# Fitting a nanobody to the helices of an Enterobacterales stress protein

The site on this Enterobacterales stress protein poses a packing problem. Its helices mix small alanines with bulkier hydrophobic residues and a few polar glutamines, so a binder has to cover greasy surface without crowding it or stranding polar groups.

Target sequence: MIRHILFITPADDASADQIKAVRAAFLCIPQQVEGVVSVEWGVNDSPEGKNAGYTHCVLMTFADEAARQRYLPHPAHDALKFIFRPVLREIIVLDFTLAPEDAAAVTLPGG

Starting nanobody: DVQLVESGGGLVQPGGSLRLSCAASESISSSVWMAWYRQGPGEQRELVAVILSGGFTVYADSVKGRFTISRDNAKNMVYLLMSNLRPEDTAVYYCNRAFSTPWGQGTQVTVSS

Predicted starting complex, target first:
């Protein structure tokens, strides 16, 4: 699995309705591009104050490298960029491929 | 997939207006976005305008203020109202719902004096 993480700052003049439209466009991607497993949208609520000015996060998960390679040139991705360009001021993107040795999880005793 | 048929193109003088229509074979109400693209002579197809299901619209800088995209879900129609047309708007125009393959035939718009 591959994580595709976006940190986002809206433009100063972006309206709440425009931001809702960008959110809707992101959340529709799994239905349009095969192998996009999930898209999650969040507003920063960390109390630590270490967000560096970014206020929103999008977490997209690809099933594998083939899915990412399908997504990057996909017309749905082009349309998504077209939609969000006038609304978002700053976007930082970080991707990583999950390796089993780079994960730790707690298995809770079965209820 | 829904079939989309473009119409309304033609020959028009600079400064003129045209309204393009896109007829869908089935309901488009579930489509998150609908779009118009165009392809000029020897150019790649480019996005012109997008409308989301909630009515929010986005335009290419080259057409902003001159083109208006709209959709009528009850009639399964998408429109592109083009005004103050310029020779550089000459292209085949295509309707699509966030990329449906294959593309339709498109409708030719020619802006010439």
């Amino acid at each position: 699995m591959i994580r595709h993480i976006l940190f986002i700052t809206p433009a100063d003049d972006a309206s709440a309705d425009q931001i809702k439209a960008v959110r809707a466009a992101f959340l529709c991607i799994p239905q349009q591009v095969e192998g996009v497993v999930s898209v999650e949208w969040g507003v920063n609520d960390s109390p630590e104050g270490k967000n560096a000015g970014y206020t929103h996060c999008v977490l997209m998960t690809f099933a594998d490298e083939a899915a990412r390679q399908r997504y990057l040139p996909h017309p749905a991705h082009d349309a998504l960029k077209f939609i969000f360009r006038p609304v978002l001021r700053e976007i930082i993107v970080l991707d990583f491929t999950l390796a089993p040795e780079d994960a730790a999880a707690v298995t809770l005793p079965g209820g | 997939d829904v079939q989309l048929v473009e119409s309304g193109g033609g020959l028009v003088q600079p400064g003129g207006s045209l309204r393009l229509s896109c007829a869908a074979s089935e309901s488009i109400s579930s489509s998150v976005w609908m779009a118009w693209y165009r392809q000029g002579p020897g150019e790649q197809r480019e996005l012109v305008a997008v409308i989301l299901s909630g009515g929010f619209t986005v335009y290419a800088d080259s057409v902003k203020g001159r083109f208006t995209i709209s959709r009528d879900n009850a009639k399964n129609m998408v429109y592109l109202l083009m005004s103050n047309l310029r020779p550089e708007d000459t292209a085949v125009y295509y309707c699509n719902r966030a990329f449906s393959t294959p593309w339709g035939q498109g409708t030719q718009v020619t802006v010439s004096s």

Every structure here was computed, and every verdict on binding came from a prediction rather than a measurement. Numbering is sequential along each chain, not an antibody scheme.

At the start, binder Trp33 in CDR1 spread across target Ala25, Gln32, Ala76, Ala79, Leu80 and Ile83, while binder Leu47, Val50, Val58 and Ala60 gathered around target Phe82. Each design below was made from, and compared with, the parent sequence, meaning the best so far. All swaps were in the binder.

## Phe50 and Met58

Phenylalanine in place of Val50, with methionine in place of Val58, was expected to weaken binding. Both CDR2 valines had rested against target Phe82, and larger side chains may have crowded it, though no reliable pose emerged to show this.

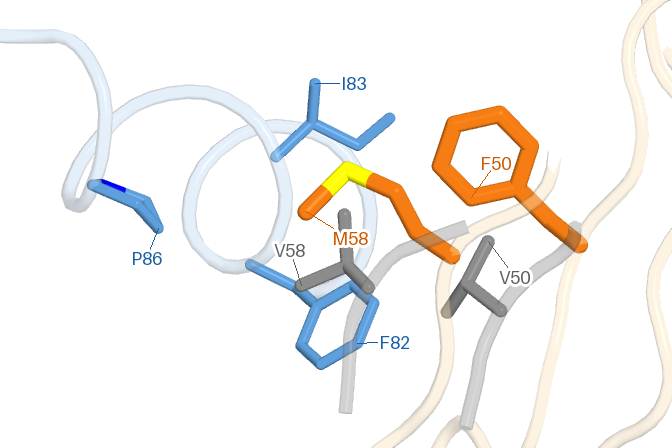
The Phe50 and Met58 swaps near target Phe82, Ile83 and Pro86, with old side chains gray, new ones orange and target residues blue. Only one of the repeated predictions is pictured each time, with dashes for its possible hydrogen bonds; only those that persist from model to model count as bonds in the text.

## Arg50, Ala58 and Phe59

With arginine in place of Val50, alanine in place of Val58 and phenylalanine in place of Tyr59, the modelled complex seemed more loosely bound. Its geometry was uncertain, but a charge beside target Phe82 and less hydrophobic cover were plausible costs.

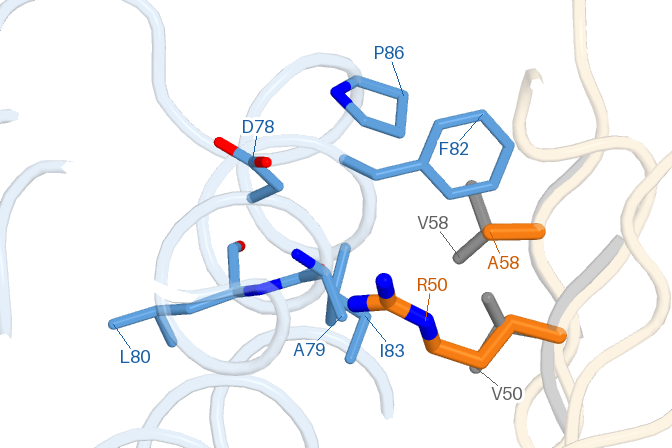
Arg50 and Ala58 overlaid on the parent pose near target Ala79, Phe82 and Ile83.

## Phe33 and Thr59

Given phenylalanine in place of Trp33 and threonine in place of Tyr59, predicted recognition deteriorated. The tryptophan had made broad contact, whereas the tyrosine only grazed target Phe82. Without a dependable pose, neither swap could be blamed alone.

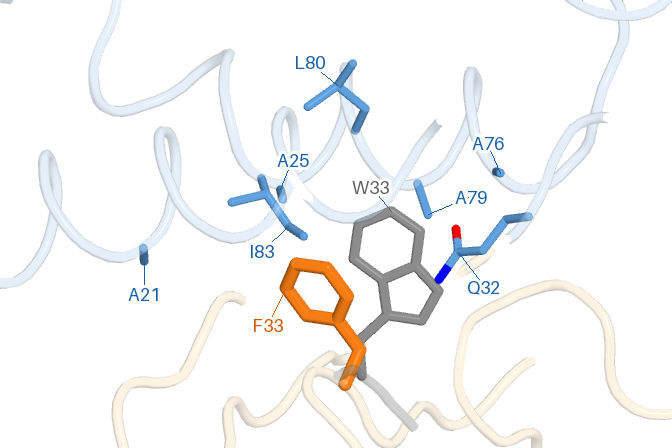
The Phe33 swap among target Ala25, Gln32, Ala79 and Ile83.

## Tyr56, Leu99 and Pro100

Bearing tyrosine in place of Phe56, leucine in place of Phe99 and proline in place of Ser100, the binder was predicted to bind far more strongly. In CDR3, Pro100 packed against target Gln32, where serine had made no lasting contact, and the binder's Ala98 backbone gained a hydrogen bond to that glutamine. Binder Val32 also picked up target Ala24.

Tyr56 lost its predecessor's contact with target Ala21, and Leu99 gave up target Pro75 to brush Gln31 and Gln32. A better seated CDR3 may therefore explain the gain. This became the parent sequence.

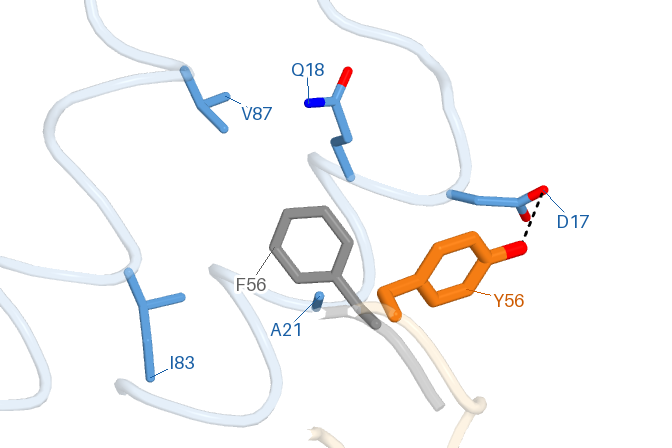
The Tyr56 swap near target Gln18, Ala21 and Ile83.

## Glu53 and Leu98

Introducing glutamate in place of Ser53 and leucine in place of Ala98 kept the predicted affinity about the same. The pose moved: Leu98 met target Ala79 and Glu53 skimmed Ala24 and Cys28, but the backbone hydrogen bond and Pro100's contact with target Gln32 disappeared. Gains and losses apparently cancelled, and the parent stayed.

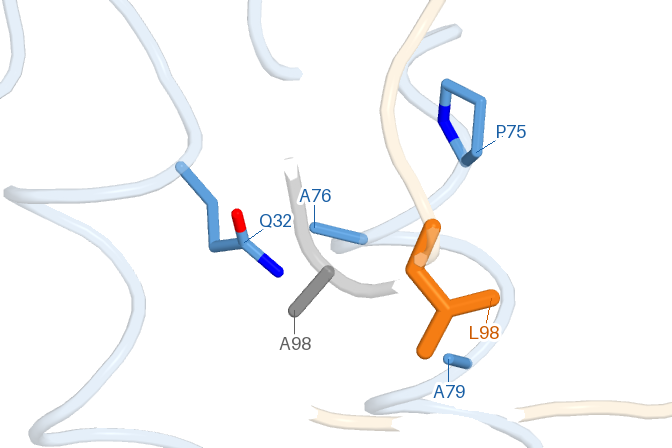
The Leu98 swap near target Gln32, Pro75 and Ala79, with the old binder overlaid on the new pose.

## Leu32 and Ser59

Leucine in place of Val32, with serine in place of Tyr59, was expected to weaken binding sharply. The valine had fitted against target Ala24 and Cys28, where leucine may have been too long, but the model gave no trustworthy placement.

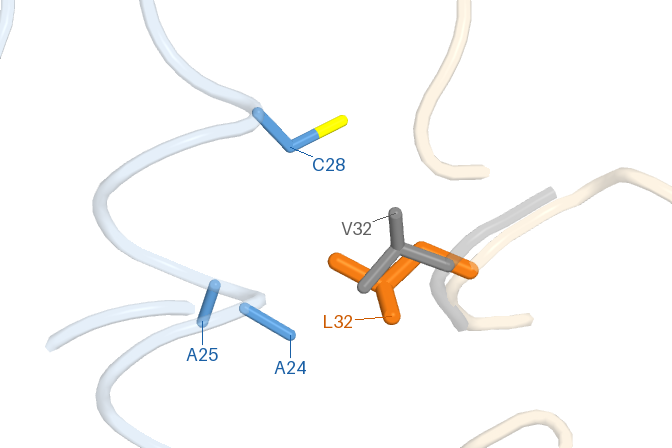
The Leu32 swap beside target Ala24, Ala25 and Cys28.

## Pro32, Phe33 and Glu53

With proline in place of Val32, phenylalanine in place of Trp33 and glutamate in place of Ser53, the modelled complex seemed less tightly bound. Pro32 kept target Cys28 but lost Ala24, and Phe33 kept target Ala79 but lost Ile83. Glu53 found no steady partner, so the interface appeared simply to have thinned.

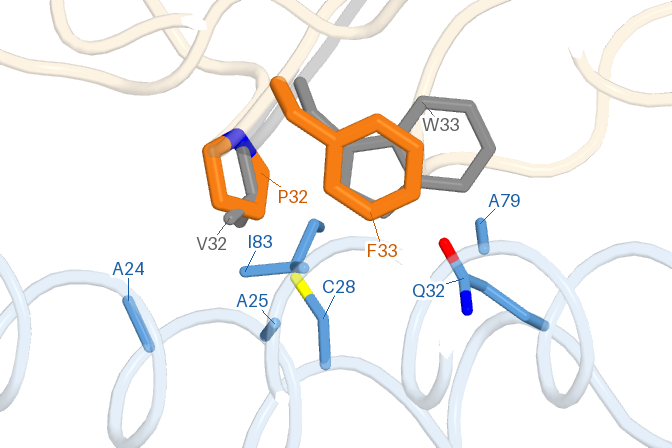
Pro32 and Phe33 near target Ala24, Cys28, Ala79 and Ile83.

## Ile58, Phe59 and Phe99

Given isoleucine in place of Val58, phenylalanine in place of Tyr59 and phenylalanine in place of Leu99, predicted recognition deteriorated badly. Val58 had sat against target Phe82 and Pro86, while the other two made only glancing contacts. The pose was unresolved, leaving the cause open.

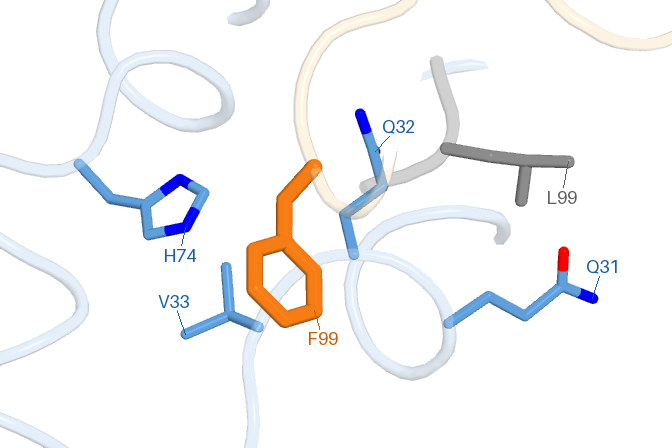
Phe99 overlaid on the parent pose near target Gln31, Gln32 and His74.

## Met58, Thr99 and His100

Bearing methionine in place of Val58, threonine in place of Leu99 and histidine in place of Pro100, the binder was predicted to bind less strongly. Met58 added target Ile83, Thr99 packed against target Gln32, and His100 hydrogen-bonded to target His74. However, the backbone bond to Gln32 vanished, along with some hydrophobic packing elsewhere, and those losses probably mattered more.

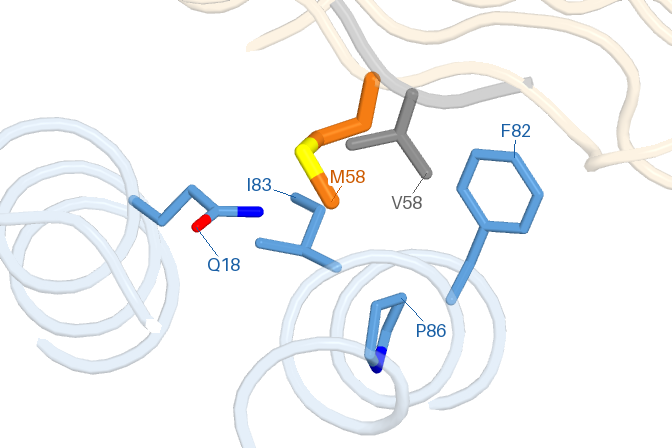
The Met58 swap beside target Phe82, Ile83 and Pro86.

## Gln52, Arg56 and His97

Introducing glutamine in place of Leu52, arginine in place of Tyr56 and histidine in place of Arg97 greatly lowered the predicted affinity. No convincing pose formed. Of the old residues, only Leu52 had packed firmly, against target Ala21 and Ile83, which offer an amide little to bond with.

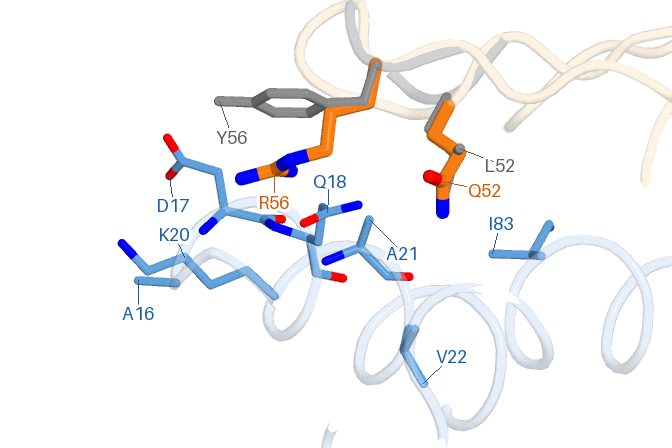
Gln52 and Arg56 overlaid on the parent pose near target Asp17, Ala21 and Ile83.

## Ile50 and Lys52

Isoleucine in place of Val50, with lysine in place of Leu52, was expected to weaken binding greatly. Both old residues had touched target Ile83. Extra bulk and a charge may have suited that nonpolar patch poorly, although the arrangement was too uncertain to tell.

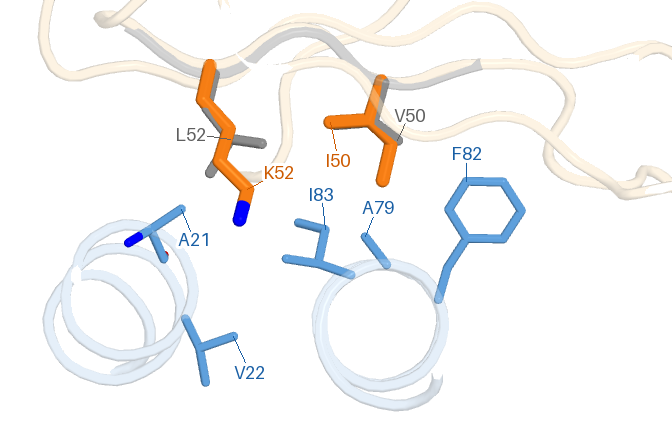
Ile50 and Lys52 overlaid on the parent pose near target Ala21, Phe82 and Ile83.

## Glu56, Lys97 and Val99

With glutamate in place of Tyr56, lysine in place of Arg97 and valine in place of Leu99, the modelled complex seemed much looser and had no settled pose. The old residues had touched the target lightly at most, so contacts did not explain the drop.

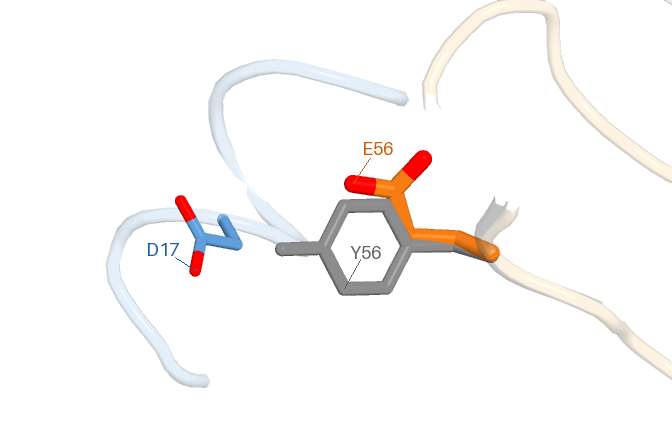
Glu56 overlaid on the parent pose near target Asp17.

## Pro32, Phe33 and Leu98

Given proline in place of Val32, phenylalanine in place of Trp33 and leucine in place of Ala98, predicted recognition improved. The binder shifted, moving residue 33 from target Ala79 and Ile83 to Ala25, Cys28, Ile29 and Gln32, while Pro32 met target Cys28 and Gln31. Leu98 kept the backbone bond to target Gln32 and added packing against Pro75 and Ala79.

The same CDR1 pair had lost ground alongside Glu53, which suggested that it depended on its partners, perhaps on leucine covering the spot tryptophan had left. This became the parent sequence.

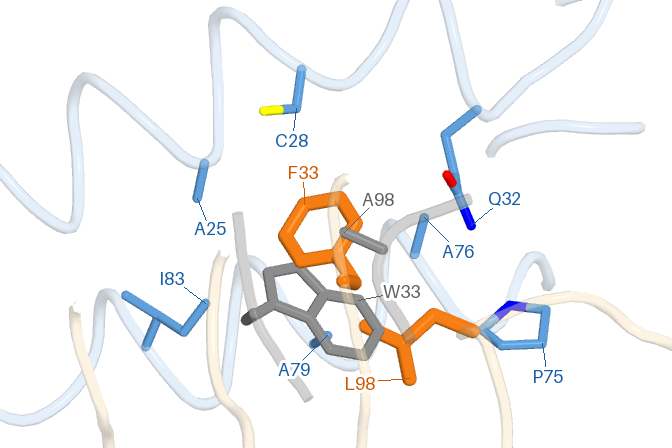
Phe33 and Leu98 among target Ala25, Cys28, Gln32, Pro75 and Ala79.

## Leu32 and Pro99

Bearing leucine in place of Pro32 and proline in place of Leu99, the binder was predicted to bind far less strongly. Leu32 reached target Ala24, Ala25 and Cys28, but the pose changed and binder Phe33 lost target Cys28 and Gln32. Pro99 only brushed Gln32, where leucine had packed. Local gains apparently came at a neighbor's expense.

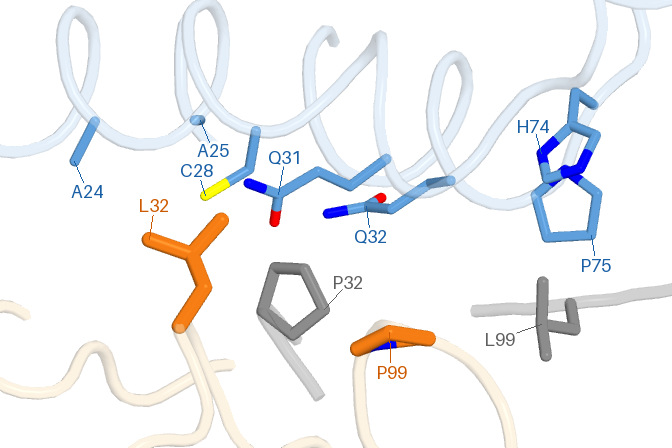
Leu32 and Pro99 near target Ala24, Cys28 and Gln32.

## Ala52 and Pro58

Introducing alanine in place of Leu52 and proline in place of Val58 raised the predicted affinity. Ala52 gave up target Ala24 and Ala25 and just grazed Ala21, while Pro58 retained valine's contacts with target Phe82 and Ile83. The binder resettled, with Phe33 trading target Cys28 and Gln32 for Ala21, Ala24 and Ile83. Trimming residue 52 may have made room for the ring. Both swaps entered the parent sequence.

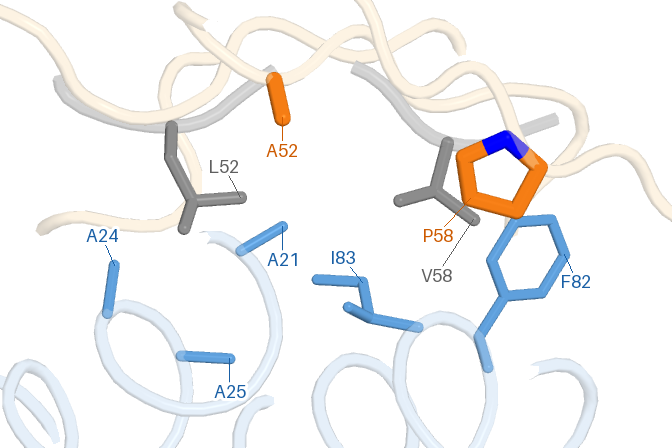
Ala52 and Pro58 near target Ala21, Ala24, Phe82 and Ile83.

## Tyr33, His59 and Arg98

Tyrosine in place of Phe33, histidine in place of Tyr59 and arginine in place of Leu98 were together expected to weaken binding markedly. Tyr33 hydrogen-bonded to target Gln32 but left Ala21 and Ala24. Arg98 lay against target Cys28 and Gln32, without leucine's backbone bond or Ala79 contact, and His59 remained marginal. The new polar contact seemed poor compensation.

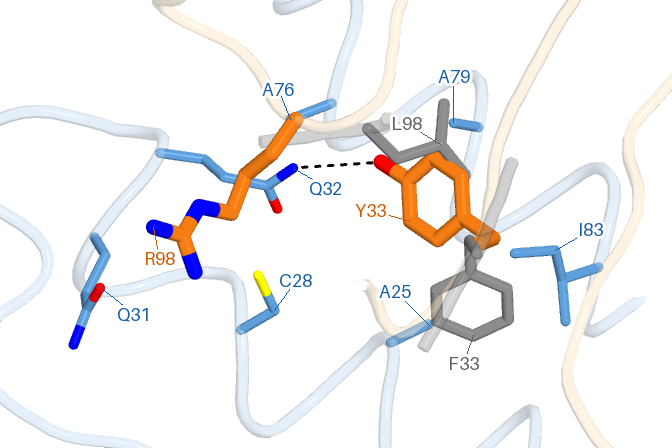
Tyr33 and Arg98 among target Ala25, Cys28, Gln32 and Ala79.

## Leu50, Leu58 and Gly98

With leucine in place of Val50, leucine in place of Pro58 and glycine in place of Leu98, the modelled complex seemed far looser. No pose was credible, but the leucines may have crowded target Phe82 and Ile83, while glycine had no side chain to cover Ala79.

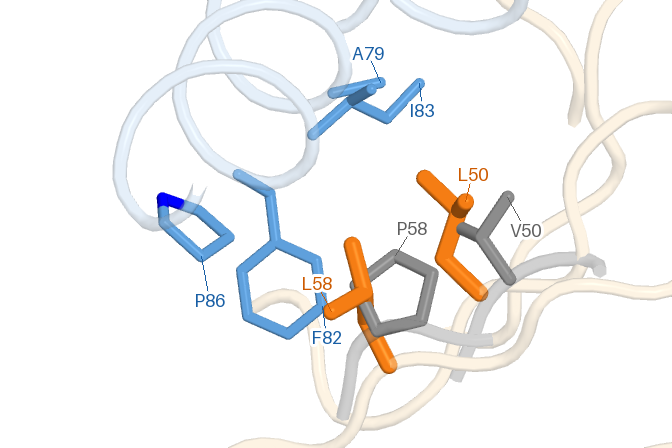
Leu50 and Leu58 near target Phe82, Ile83 and Pro86.

## Gly33 and Ser98

Given glycine in place of Phe33 and serine in place of Leu98, predicted recognition deteriorated severely, with no well-defined pose. The swaps removed hydrophobic side chains that had covered target Ala21, Ala24, Ala25, Ala79 and Ile83, the likely reason for the loss.

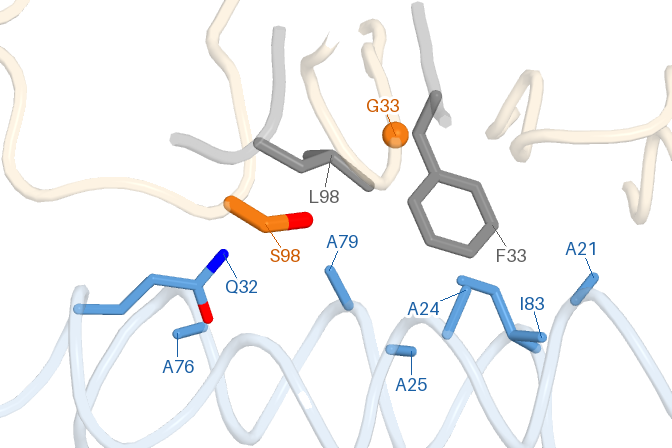
Gly33 and Ser98 near target Ala21, Ala25, Gln32, Ala79 and Ile83.

## What this target wants

The best design overall carried Pro32, Phe33, Ala52, Tyr56, Pro58, Leu98, Leu99 and Pro100. It had a confidently modelled interface and was predicted to bind far better than the start.

Final sequence: DVQLVESGGGLVQPGGSLRLSCAASESISSSPFMAWYRQGPGEQRELVAVIASGGYTPYADSVKGRFTISRDNAKNMVYLLMSNLRPEDTAVYYCNRLLPTPWGQGTQVTVSS

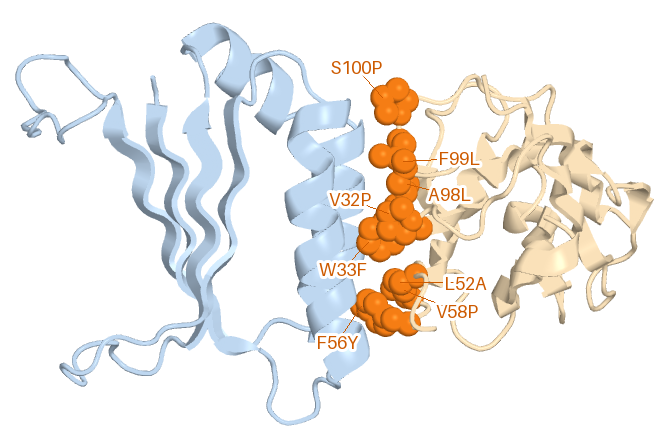
The final complex, with the target pale blue, the binder pale orange and side chains that differ from the start as orange spheres.

The predictions favored compact Val50 and Pro58 against target Phe82 and Ile83, with framework Leu47 and Ala60 also flanking Phe82. They favored a nonpolar ring at binder position 33 over the target's alanines, alongside a small residue at 52. Tyr56 ended up against target Gln18, Ala21, Ile83 and Val87, hydrogen-bonding to the Ile83 backbone.

In CDR3, the preferred arrangement had Leu98 covering target Ala79 and bonding through its backbone to Gln32, with Leu99 on target Cys28 and Pro100 on Gln31 and Gln32.

The predictions disfavored designs with larger residues at binder position 50, leucine at 32, polar or charged residues at 52 or 98, charges at 56, glycine at 33 or 98, or any tested replacement of Tyr59. Because swaps always came in groups, these preferences describe combinations, and none was established for a single residue.